# Reading a nanobody interface on an HxlR-type regulator

The surface at issue is a mixed patch on a small bacterial protein. Helices supply most of it, a loop runs through the middle, and a strand adds a charged edge. Small and greasy side chains sit close to positive and negative ones, so a binder here has to suit both kinds of neighbour. The protein is an HTH hxlR-type domain-containing protein from Lactobacillaceae; proteins of this family are DNA-binding transcription regulators.

Every structure and every outcome below is computed, not measured, and an experiment could disagree.

The target's sequence: MKKKRKGGTTMAFEPVDCWIDAGLDSLLGKWKIPVLIQLRATPVLRFSDLQRALPDVTKKMLTQTLRELAADDLVQRTVYPTVPPKVEYRLTAHGQELIPTLDALHAWGIQHRAHLQASGQRGAGAE

The binder is a nanobody, a single antibody domain that reaches its target mainly through three loops, CDR1, CDR2 and CDR3. The starting binder: EVQLVESGGGLVQAGGSLRLSCVASGITVSNRLMAWYRQPPGNERDWVATITSDLTFYADSVKGRFTVSRDNAKNTLYLQMNSLEPEDTATYYCWDYTLNIWGQGTLVTVSS

Predicted starting complex, target first:
Amino acid sequence: MKKKRKGGTTMAFEPVDCWIDAGLDSLLGKWKIPVLIQLRATPVLRFSDLQRALPDVTKKMLTQTLRELAADDLVQRTVYPTVPPKVEYRLTAHGQELIPTLDALHAWGIQHRAHLQASGQRGAGAE
Amino acid sequence: EVQLVESGGGLVQAGGSLRLSCVASGITVSNRLMAWYRQPPGNERDWVATITSDLTFYADSVKGRFTVSRDNAKNTLYLQMNSLEPEDTATYYCWDYTLNIWGQGTLVTVSS
């Protein structure tokens, strides 16, 4: 957001240049990270495999999640010309580059949860 | 300390069978997302099979021949390998997703 007036020494506000926000935009959503984790653990999955691996996801939510991940070039949908058509999902090359970041966050999350348990702070399994 | 220790590898004739074991310590294997990978000589590590709490998934190259399972009482993950082929020759690794840890590997050599 840019402040258009300069009153004496007031300067225009610049957006904070935050690369973390750009990365998070592609990961926001209840099911995006869970889907990426499933494809990290099993390189090729069909839609029904993802439903079974994520039993609380609805078909509508999974369809939307996969479409958004594909739009961000993190997941690839491949249709094979069989009868009936075979549809598979994979991480793209770009999605593969995200995996070390997710692994690092996962590792930190484990340590963080253990820390909160040991200190008596809220966090592990709360709510 | 958490460790995964693979065993059961060895030399086997084509068409034969082997069962690999991955014994865990420091964690329980029940309901964990775990996998088997293999590294053929001079090549990258390839995914073989994944087990979740109640689902299993297999690479196309091993489907119908390999079965992943776990025995919670023995805290052990297994890979049953049947109808082995020379291209199955590799070091086989057990992997735990949650901690991102690997075992030391166990060598399987399939001779023609």
């Amino acid at each position: 957001m840019k402040k258009k007036r300069k009153g004496g020494t007031t300067m225009a506000f610049e957006p904070v240049d935050c690369w973390i926000d750009a990365g998070l935009d592609s990961l926001l959503g209840k099911w995006k990270i869970p889907v990426l984790i499933q494809l990290r653990a099993t390189p090729v999955l069909r839609f029904s495999d993802l439903q079974r691996a994520l039993p609380d996801v609805t078909k509508k939510m999974l369809t939307q999640t996969l479409r958004e991940l594909a739009a961000d070039d993190l997941v690839q949908r491949t249709v094979y010309p069989t009868v009936p058509p075979k549809v598979e999902y994979r991480l793209t090359a770009h999605g593969q580059e995200l995996i070390p970041t997710l692994d690092a966050l996962h590792a930190w999350g484990i340590q963080h949860r253990a820390h909160l348990q040991a200190s008596g702070q809220r966090g592990a399994g709360a709510e | 300390e958490v460790q995964l220790v693979e065993s059961g590898g060895g030399l086997v004739q084509a068409g034969g069978s082997l069962r690999l074991s991955c014994v865990a310590s420091g964690i329980t294997v029940s309901n964990r997302l775990m996998a088997w990978y293999r590294q053929p000589p001079g090549n990258e590590r390839d995914w073989v099979a994944t087990i979740t709490s109640d689902l299993t998934f297999y690479a196309d190259s091993v489907k119908g021949r390999f079965t992943v399972s776990r025995d919670n009482a023995k805290n052990t993950l297994y890979l049953q390998m049947n109808s082995l082929e020379p291209e199955d020759t590799a070091t086989y690794y057990c992997w735990d997703y949650t901690l991102n840890i690997w075992g030391q590997g166990t060598l399987v050599t399939v001779s023609s």

Residues are numbered sequentially along each chain, not by an antibody scheme. On the target, the helices contribute Ile37, Gln38, Arg40, Ala41, Asp49, Arg52, Ala53, Asp103 and His106. The loop runs from Thr42 to Arg46, and the strands bring Lys86 and Glu88. The starting binder has no reliably predicted pose on this surface, so its own contacts can't be read. Each variant is compared with the running best, which at first is this starting design.

## Y97G

Answer with up, down, or flat: how does the Y97G variant affect binding?

Flat, by prediction; the running best stays as it is. Position 97 lies in the binder's CDR3, and the mutation swaps a large aromatic side chain for a lone hydrogen. That is a drastic loss of surface, yet neither version docks in a pose the model trusts. With no dependable contacts before or after, the structures can't say why so large a change matters so little.

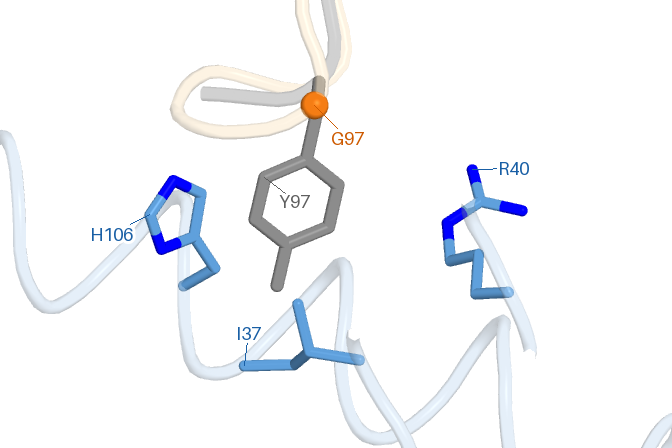
Close-up of Y97G, with the old side chain in gray, the new one in orange, and target residues Ile37, Arg40 and His106 in blue. In every panel, a dashed line is a polar contact in that particular model; the description keeps to bonds found in a majority of the models.

## T50L

Weaker or stronger: the binder with T50L?

Weaker, the model predicts, so the mutation is not kept. Thr50 belongs to the binder's CDR2. Leucine is bulkier and wholly greasy, and it gives up the hydroxyl that lets threonine form hydrogen bonds. That loss may matter, but the pose is uncertain both before and after, so no contact can be named as the one that suffers.

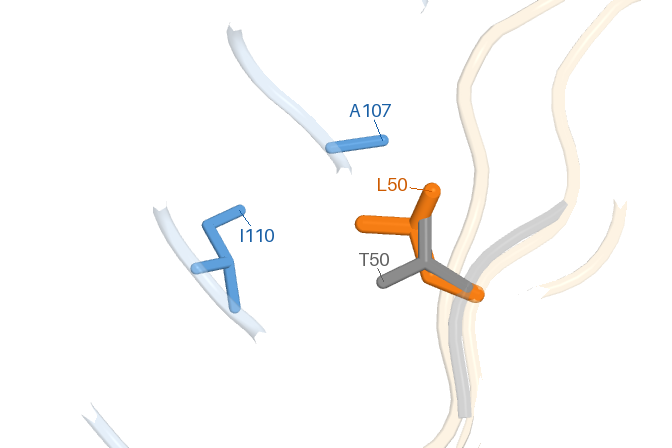
Close-up of T50L, with the old binder laid onto the new pose and target residues Ala107 and Ile110 drawn.

## F57T

Classify the F57T variant as affinity-enhancing, affinity-reducing, or neutral toward the target.

Affinity-reducing, according to the prediction, and the starting design remains the running best. Phe57 is another CDR2 residue of the binder. Threonine replaces its broad aromatic ring with something small and partly polar. A likely reason for the drop is the lost greasy surface, though again neither binder has a pose firm enough to show what the ring was touching.

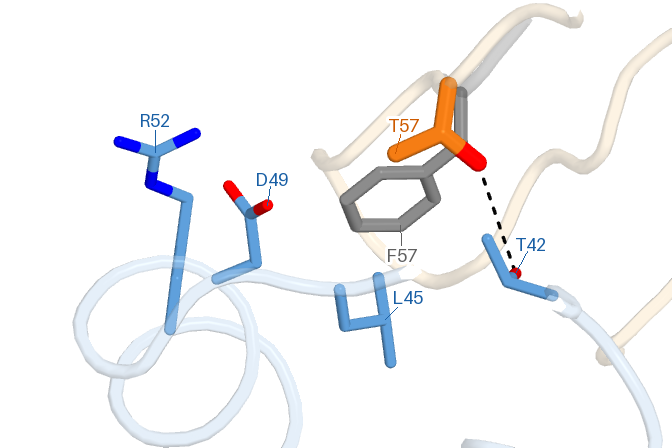
Close-up of F57T, with target residues Thr42, Leu45, Asp49 and Arg52 drawn.

## L99P

Does L99P make this binder a better binder?

Yes, it does, in the model's estimate, and the mutation is carried forward. Position 99 is in the binder's CDR3. The complex now has a pose that can be read, but Pro99 itself makes no lasting contact with the target. The gain therefore doesn't come from a visible new touch. Proline is the most rigid of the amino acids, so it may help by limiting the shapes the loop can take; that is an inference, not something the contacts show.

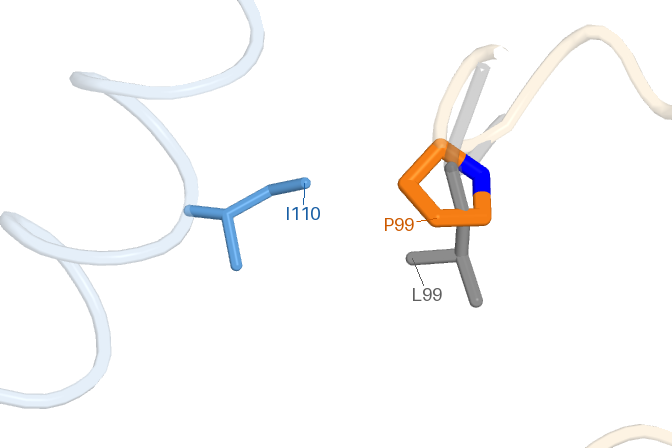
Close-up of L99P, with target residue Ile110 drawn.

## L55N

How does the L55N variant affect binding: up, down, or flat?

Down, by prediction. The running best, now carrying L99P, stays unchanged. In it, the binder's Leu55, in CDR2, rests against Arg52 and Ala53 of the target. Asparagine is about the same size but polar, and with it the model loses its grip on a single docked arrangement. Probably the polar group is a poor replacement for a greasy side chain that earns its place by packing.

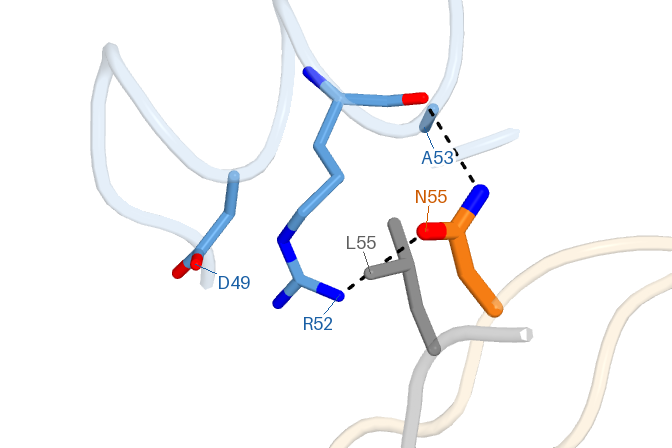
Close-up of L55N, with target residues Asp49, Arg52 and Ala53 drawn.

## Y97F

Is the binder with Y97F weaker or stronger?

Weaker, the prediction says, and the mutation is dropped. In the running best, the binder's Tyr97 lies against the target's Ile37 and Arg40. Phenylalanine keeps the ring and removes only the hydroxyl, yet the trusted pose disappears. No hydrogen bond from that hydroxyl is seen beforehand, so the contacts don't explain why such a small trim is costly.

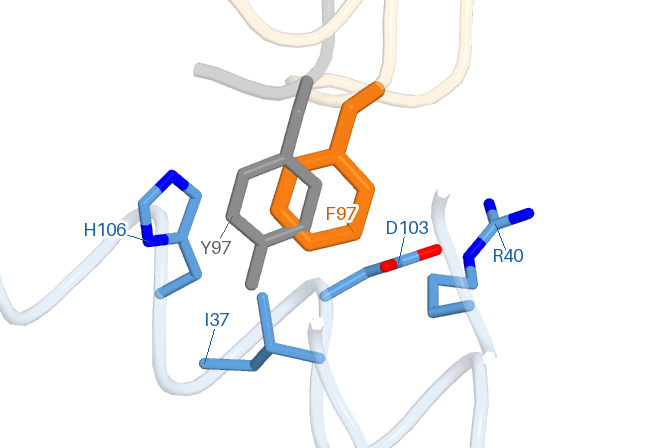
Close-up of Y97F, with target residues Ile37, Arg40, Asp103 and His106 drawn.

## F57V

Is the F57V variant affinity-enhancing, affinity-reducing, or neutral toward the target?

Affinity-reducing, and by a large predicted margin; the running best stands. With a readable pose, the role of the binder's Phe57 is visible: its ring covers Thr42, Leu45 and Asp49 of the target. Valine is still greasy but much smaller and not aromatic, and no dependable pose survives. The likely lesson is that greasiness alone is not enough here, and that the ring's size counts.

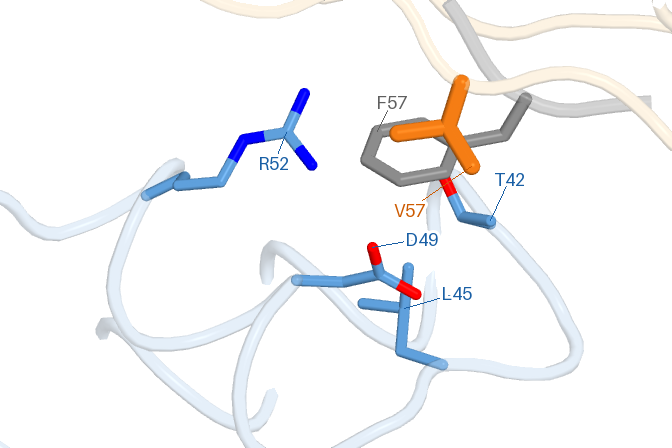
Close-up of F57V, with target residues Thr42, Leu45, Asp49 and Arg52 drawn.

## N100D

Does N100D turn this into a better binder?

No, a far worse one, as modelled, so Asn100 stays. This CDR3 residue of the binder forms a hydrogen bond with the target's Arg40. Aspartate has nearly the same shape but carries a negative charge, which on paper should suit a positive arginine. Instead the confident pose is lost. The contacts offer no clear reason, and the result is a caution against judging a swap by one charge pair.

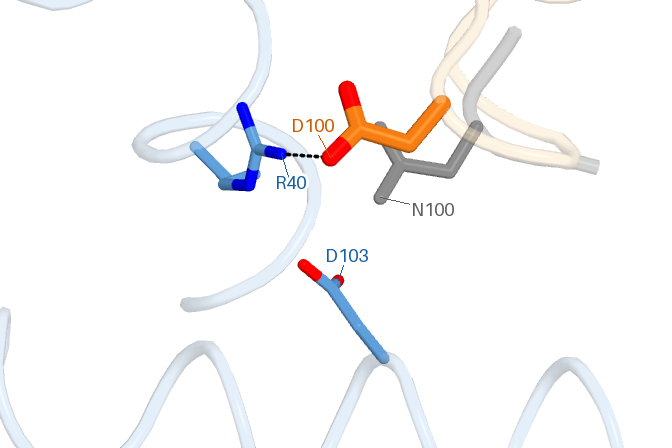
Close-up of N100D, with target residues Arg40 and Asp103 drawn.

## L55Y

Up, down, or flat: what does the L55Y variant do to binding?

Down, in the prediction, and the running best keeps its leucine. Leu55 of the binder packs against the target's Arg52 and Ala53. Tyrosine offers more surface and a ring, but the model can't place the resulting complex with confidence. The extra bulk may simply not fit where leucine does.

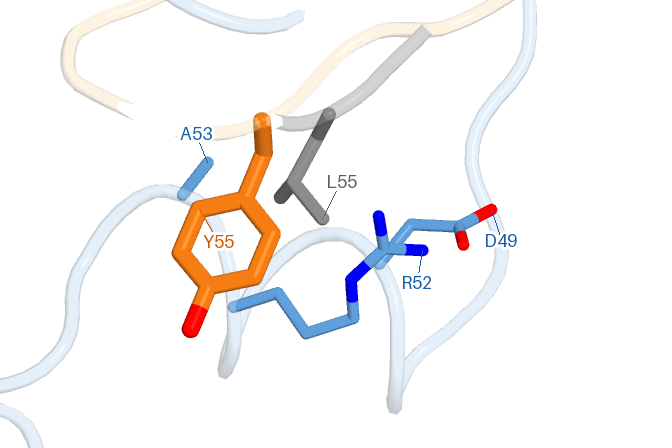
Close-up of L55Y, with target residues Asp49, Arg52 and Ala53 drawn.

## L55G

Weaker or stronger: what becomes of the binder with L55G?

Weaker, by the model's reckoning, and the mutation is set aside. This is the opposite test at the same CDR2 position: glycine has no side chain to lay against the target's Arg52 and Ala53. The docked pose becomes unreliable, as it does with tyrosine. The plainest inference is that the packing supplied by leucine is missed.

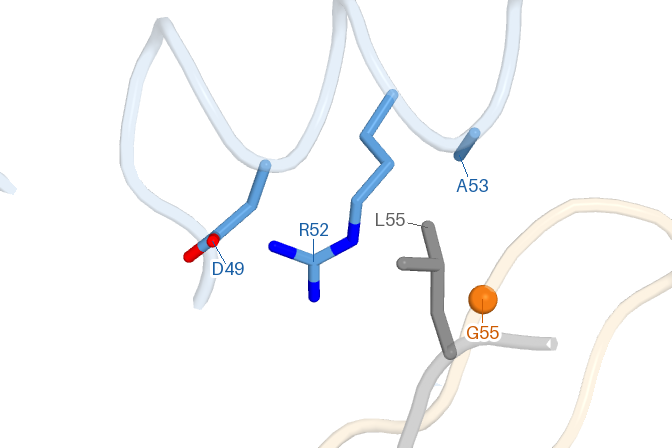
Close-up of L55G, with target residues Asp49, Arg52 and Ala53 drawn.

## T50N

How would you classify the T50N variant: affinity-enhancing, affinity-reducing, or neutral toward the target?

Affinity-reducing, with a large predicted loss, so the running best is unchanged. The binder's Thr50 does several jobs at once. Its side chain hydrogen-bonds to the backbone of the target's Ala41 and to Thr42, and it also packs on Ala41. Asparagine can hydrogen-bond too, yet no trusted pose remains. Being polar is evidently not sufficient; the larger side chain may not fit as threonine does.

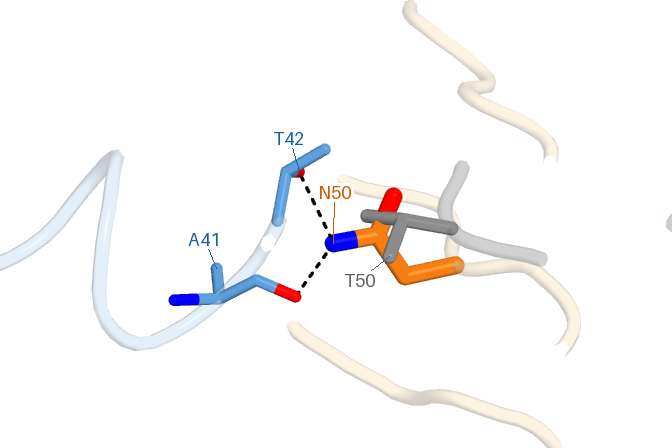
Close-up of T50N, with target residues Ala41 and Thr42 drawn.

## T50L on the L99P background

Does T50L, now tried alongside Pro99, make a better binder?

No, a much worse one, the model predicts, and Thr50 is retained. The same mutation was also predicted to weaken the starting design, but now there are contacts to reason from. Leucine's side chain can't form hydrogen bonds, so those to the backbone of Ala41 and to Thr42 on the target have no replacement. Their loss is a likely cause of the drop, and the pose is no longer dependable.

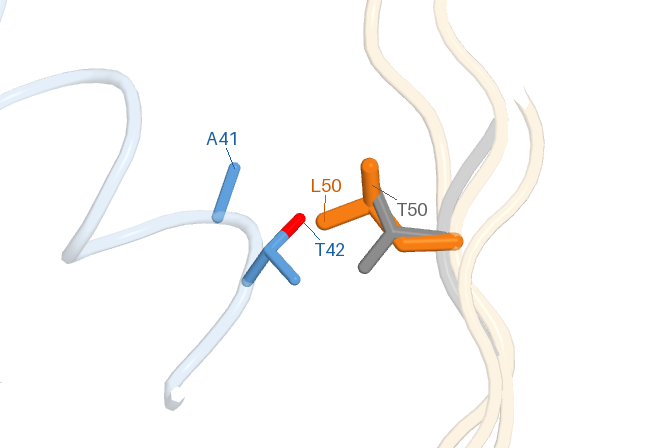
Close-up of T50L, with the variant laid onto the earlier design's pose and target residues Ala41 and Thr42 drawn.

## Y97M

Which way does binding go with the Y97M variant: up, down, or flat?

Up, by prediction, and the mutation joins L99P in the running best. The binder's Tyr97 touches Ile37 and Arg40 of the target; Met97 keeps both neighbours and adds Ala41. Methionine is greasy and flexible, which may let it settle among them. Elsewhere, the binder's Asp60 gains a salt bridge with the target's Lys86, so the improvement can't be assigned to the new side chain's own contacts alone.

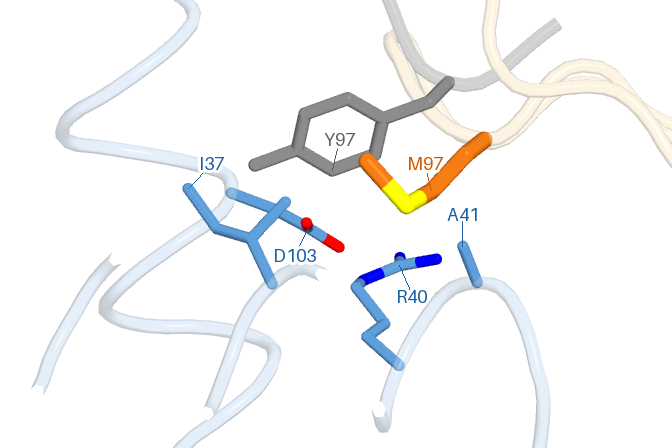
Close-up of Y97M, with target residues Ile37, Arg40, Ala41 and Asp103 drawn.

## F57Y

Is the binder stronger or weaker with F57Y?

Far weaker, in the model's view, and the running best, with Met97 and Pro99, stays. Phe57 of the binder still covers the target's Thr42, Leu45 and Asp49. Tyrosine keeps the aromatic ring and adds a hydroxyl, but the confident pose goes. Perhaps that added polar group has no comfortable place in a contact built on packing.

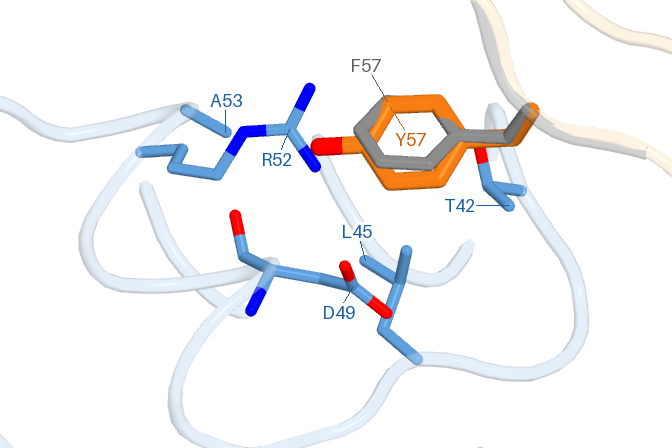
Close-up of F57Y, with the variant laid onto the earlier design's pose and target residues Thr42, Leu45, Asp49, Arg52 and Ala53 drawn.

## T98D

Toward the target, is the T98D variant affinity-enhancing, affinity-reducing, or neutral?

Affinity-reducing, and strongly so by prediction; the mutation is not kept. The binder's Thr98, in CDR3, packs on the target's His106. Aspartate is similar in size but brings a full negative charge, and the model no longer finds a pose it trusts. A charge is costly to press into a packed contact, which may be the reason.

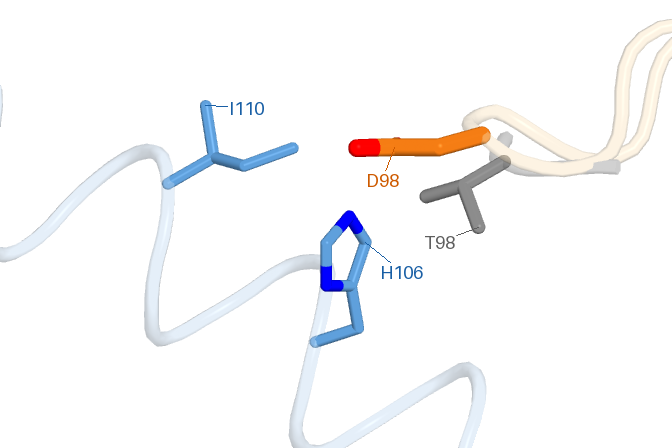
Close-up of T98D, with the variant laid onto the earlier design's pose and target residues His106 and Ile110 drawn.

## L55N on the Y97M/L99P background

With Met97 and Pro99 in place, does L55N give a better binder?

No, a far worse one, as predicted, so Leu55 remains. It still packs on Arg52 and Ala53 of the target, and polar asparagine again leaves the complex without a reliable pose. The direction matches the earlier test of this mutation, and the same inference holds: this spot seems to want a greasy side chain.

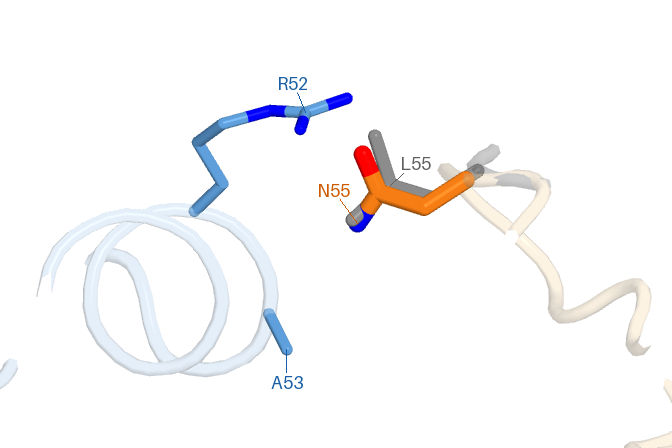
Close-up of L55N, with the variant laid onto the earlier design's pose and target residues Arg52 and Ala53 drawn.

## L33Y

Answer with up, down, or flat: where does the L33Y variant take binding?

Up, by a large predicted margin, and the mutation is carried forward. Position 33 is in the binder's CDR1, where leucine packs on the target's Ala41. Tyr33 keeps that contact, also packs on Gln38, and forms a hydrogen bond with Gln38. An aromatic ring with a polar hydroxyl probably suits a spot where a small greasy residue sits beside a polar one.

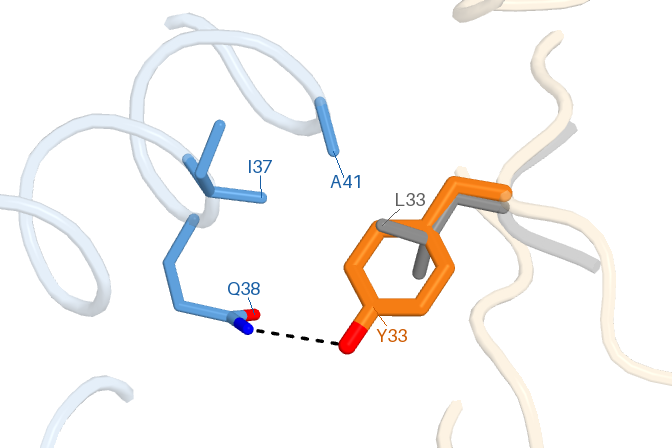
Close-up of L33Y, with target residues Ile37, Gln38 and Ala41 drawn.

## The overall best design

The best design carries L33Y/Y97M/L99P and is predicted to bind far better than the starting design, with a confident interface. Its sequence: EVQLVESGGGLVQAGGSLRLSCVASGITVSNRYMAWYRQPPGNERDWVATITSDLTFYADSVKGRFTVSRDNAKNTLYLQMNSLEPEDTATYYCWDMTPNIWGQGTLVTVSS

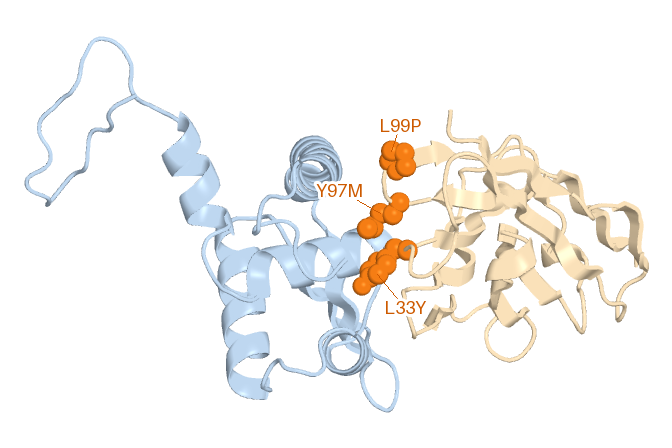
The whole final complex, with the target in pale blue, the binder in pale orange, and the side chains that differ from the start as orange spheres.

## What this target wants from a binder

The predictions favor an interface centred on the target's Ala41 and Thr42. At binder position 50 they favor threonine, small and able to hydrogen-bond; leucine and asparagine both fare worse. At position 33 they favor tyrosine, which packs on Ala41 and reaches Gln38.

CDR2 also needs two greasy anchors. Position 57 favors phenylalanine over threonine, valine and tyrosine, so a full ring without a hydroxyl is the safest reading. Position 55 favors leucine against Arg52 and Ala53, with polar, bulkier and absent side chains all predicted to be weaker.

In CDR3, methionine is favored at 97, beside Arg40 and Ala41. Phenylalanine does worse than tyrosine there, so greasiness alone is no guide, and the glycine result came before any pose could be read. Proline at 99 is favored without touching the target steadily. Threonine at 98 and asparagine at 100 are best spared a negative charge, although the asparagine's hydrogen bond to Arg40 is not among the final design's contacts.

Untested residues complete the picture. The binder's Trp47 packs on Thr42, Pro43 and Val44, and Trp95 on Arg40 and Ala41. Asp60 forms salt bridges with Arg46 and Lys86, but lies near the like-charged Glu88, while Lys63 sits close to the equally positive Arg46. Those two strained spots deserve a look, with charge placed to meet its opposite.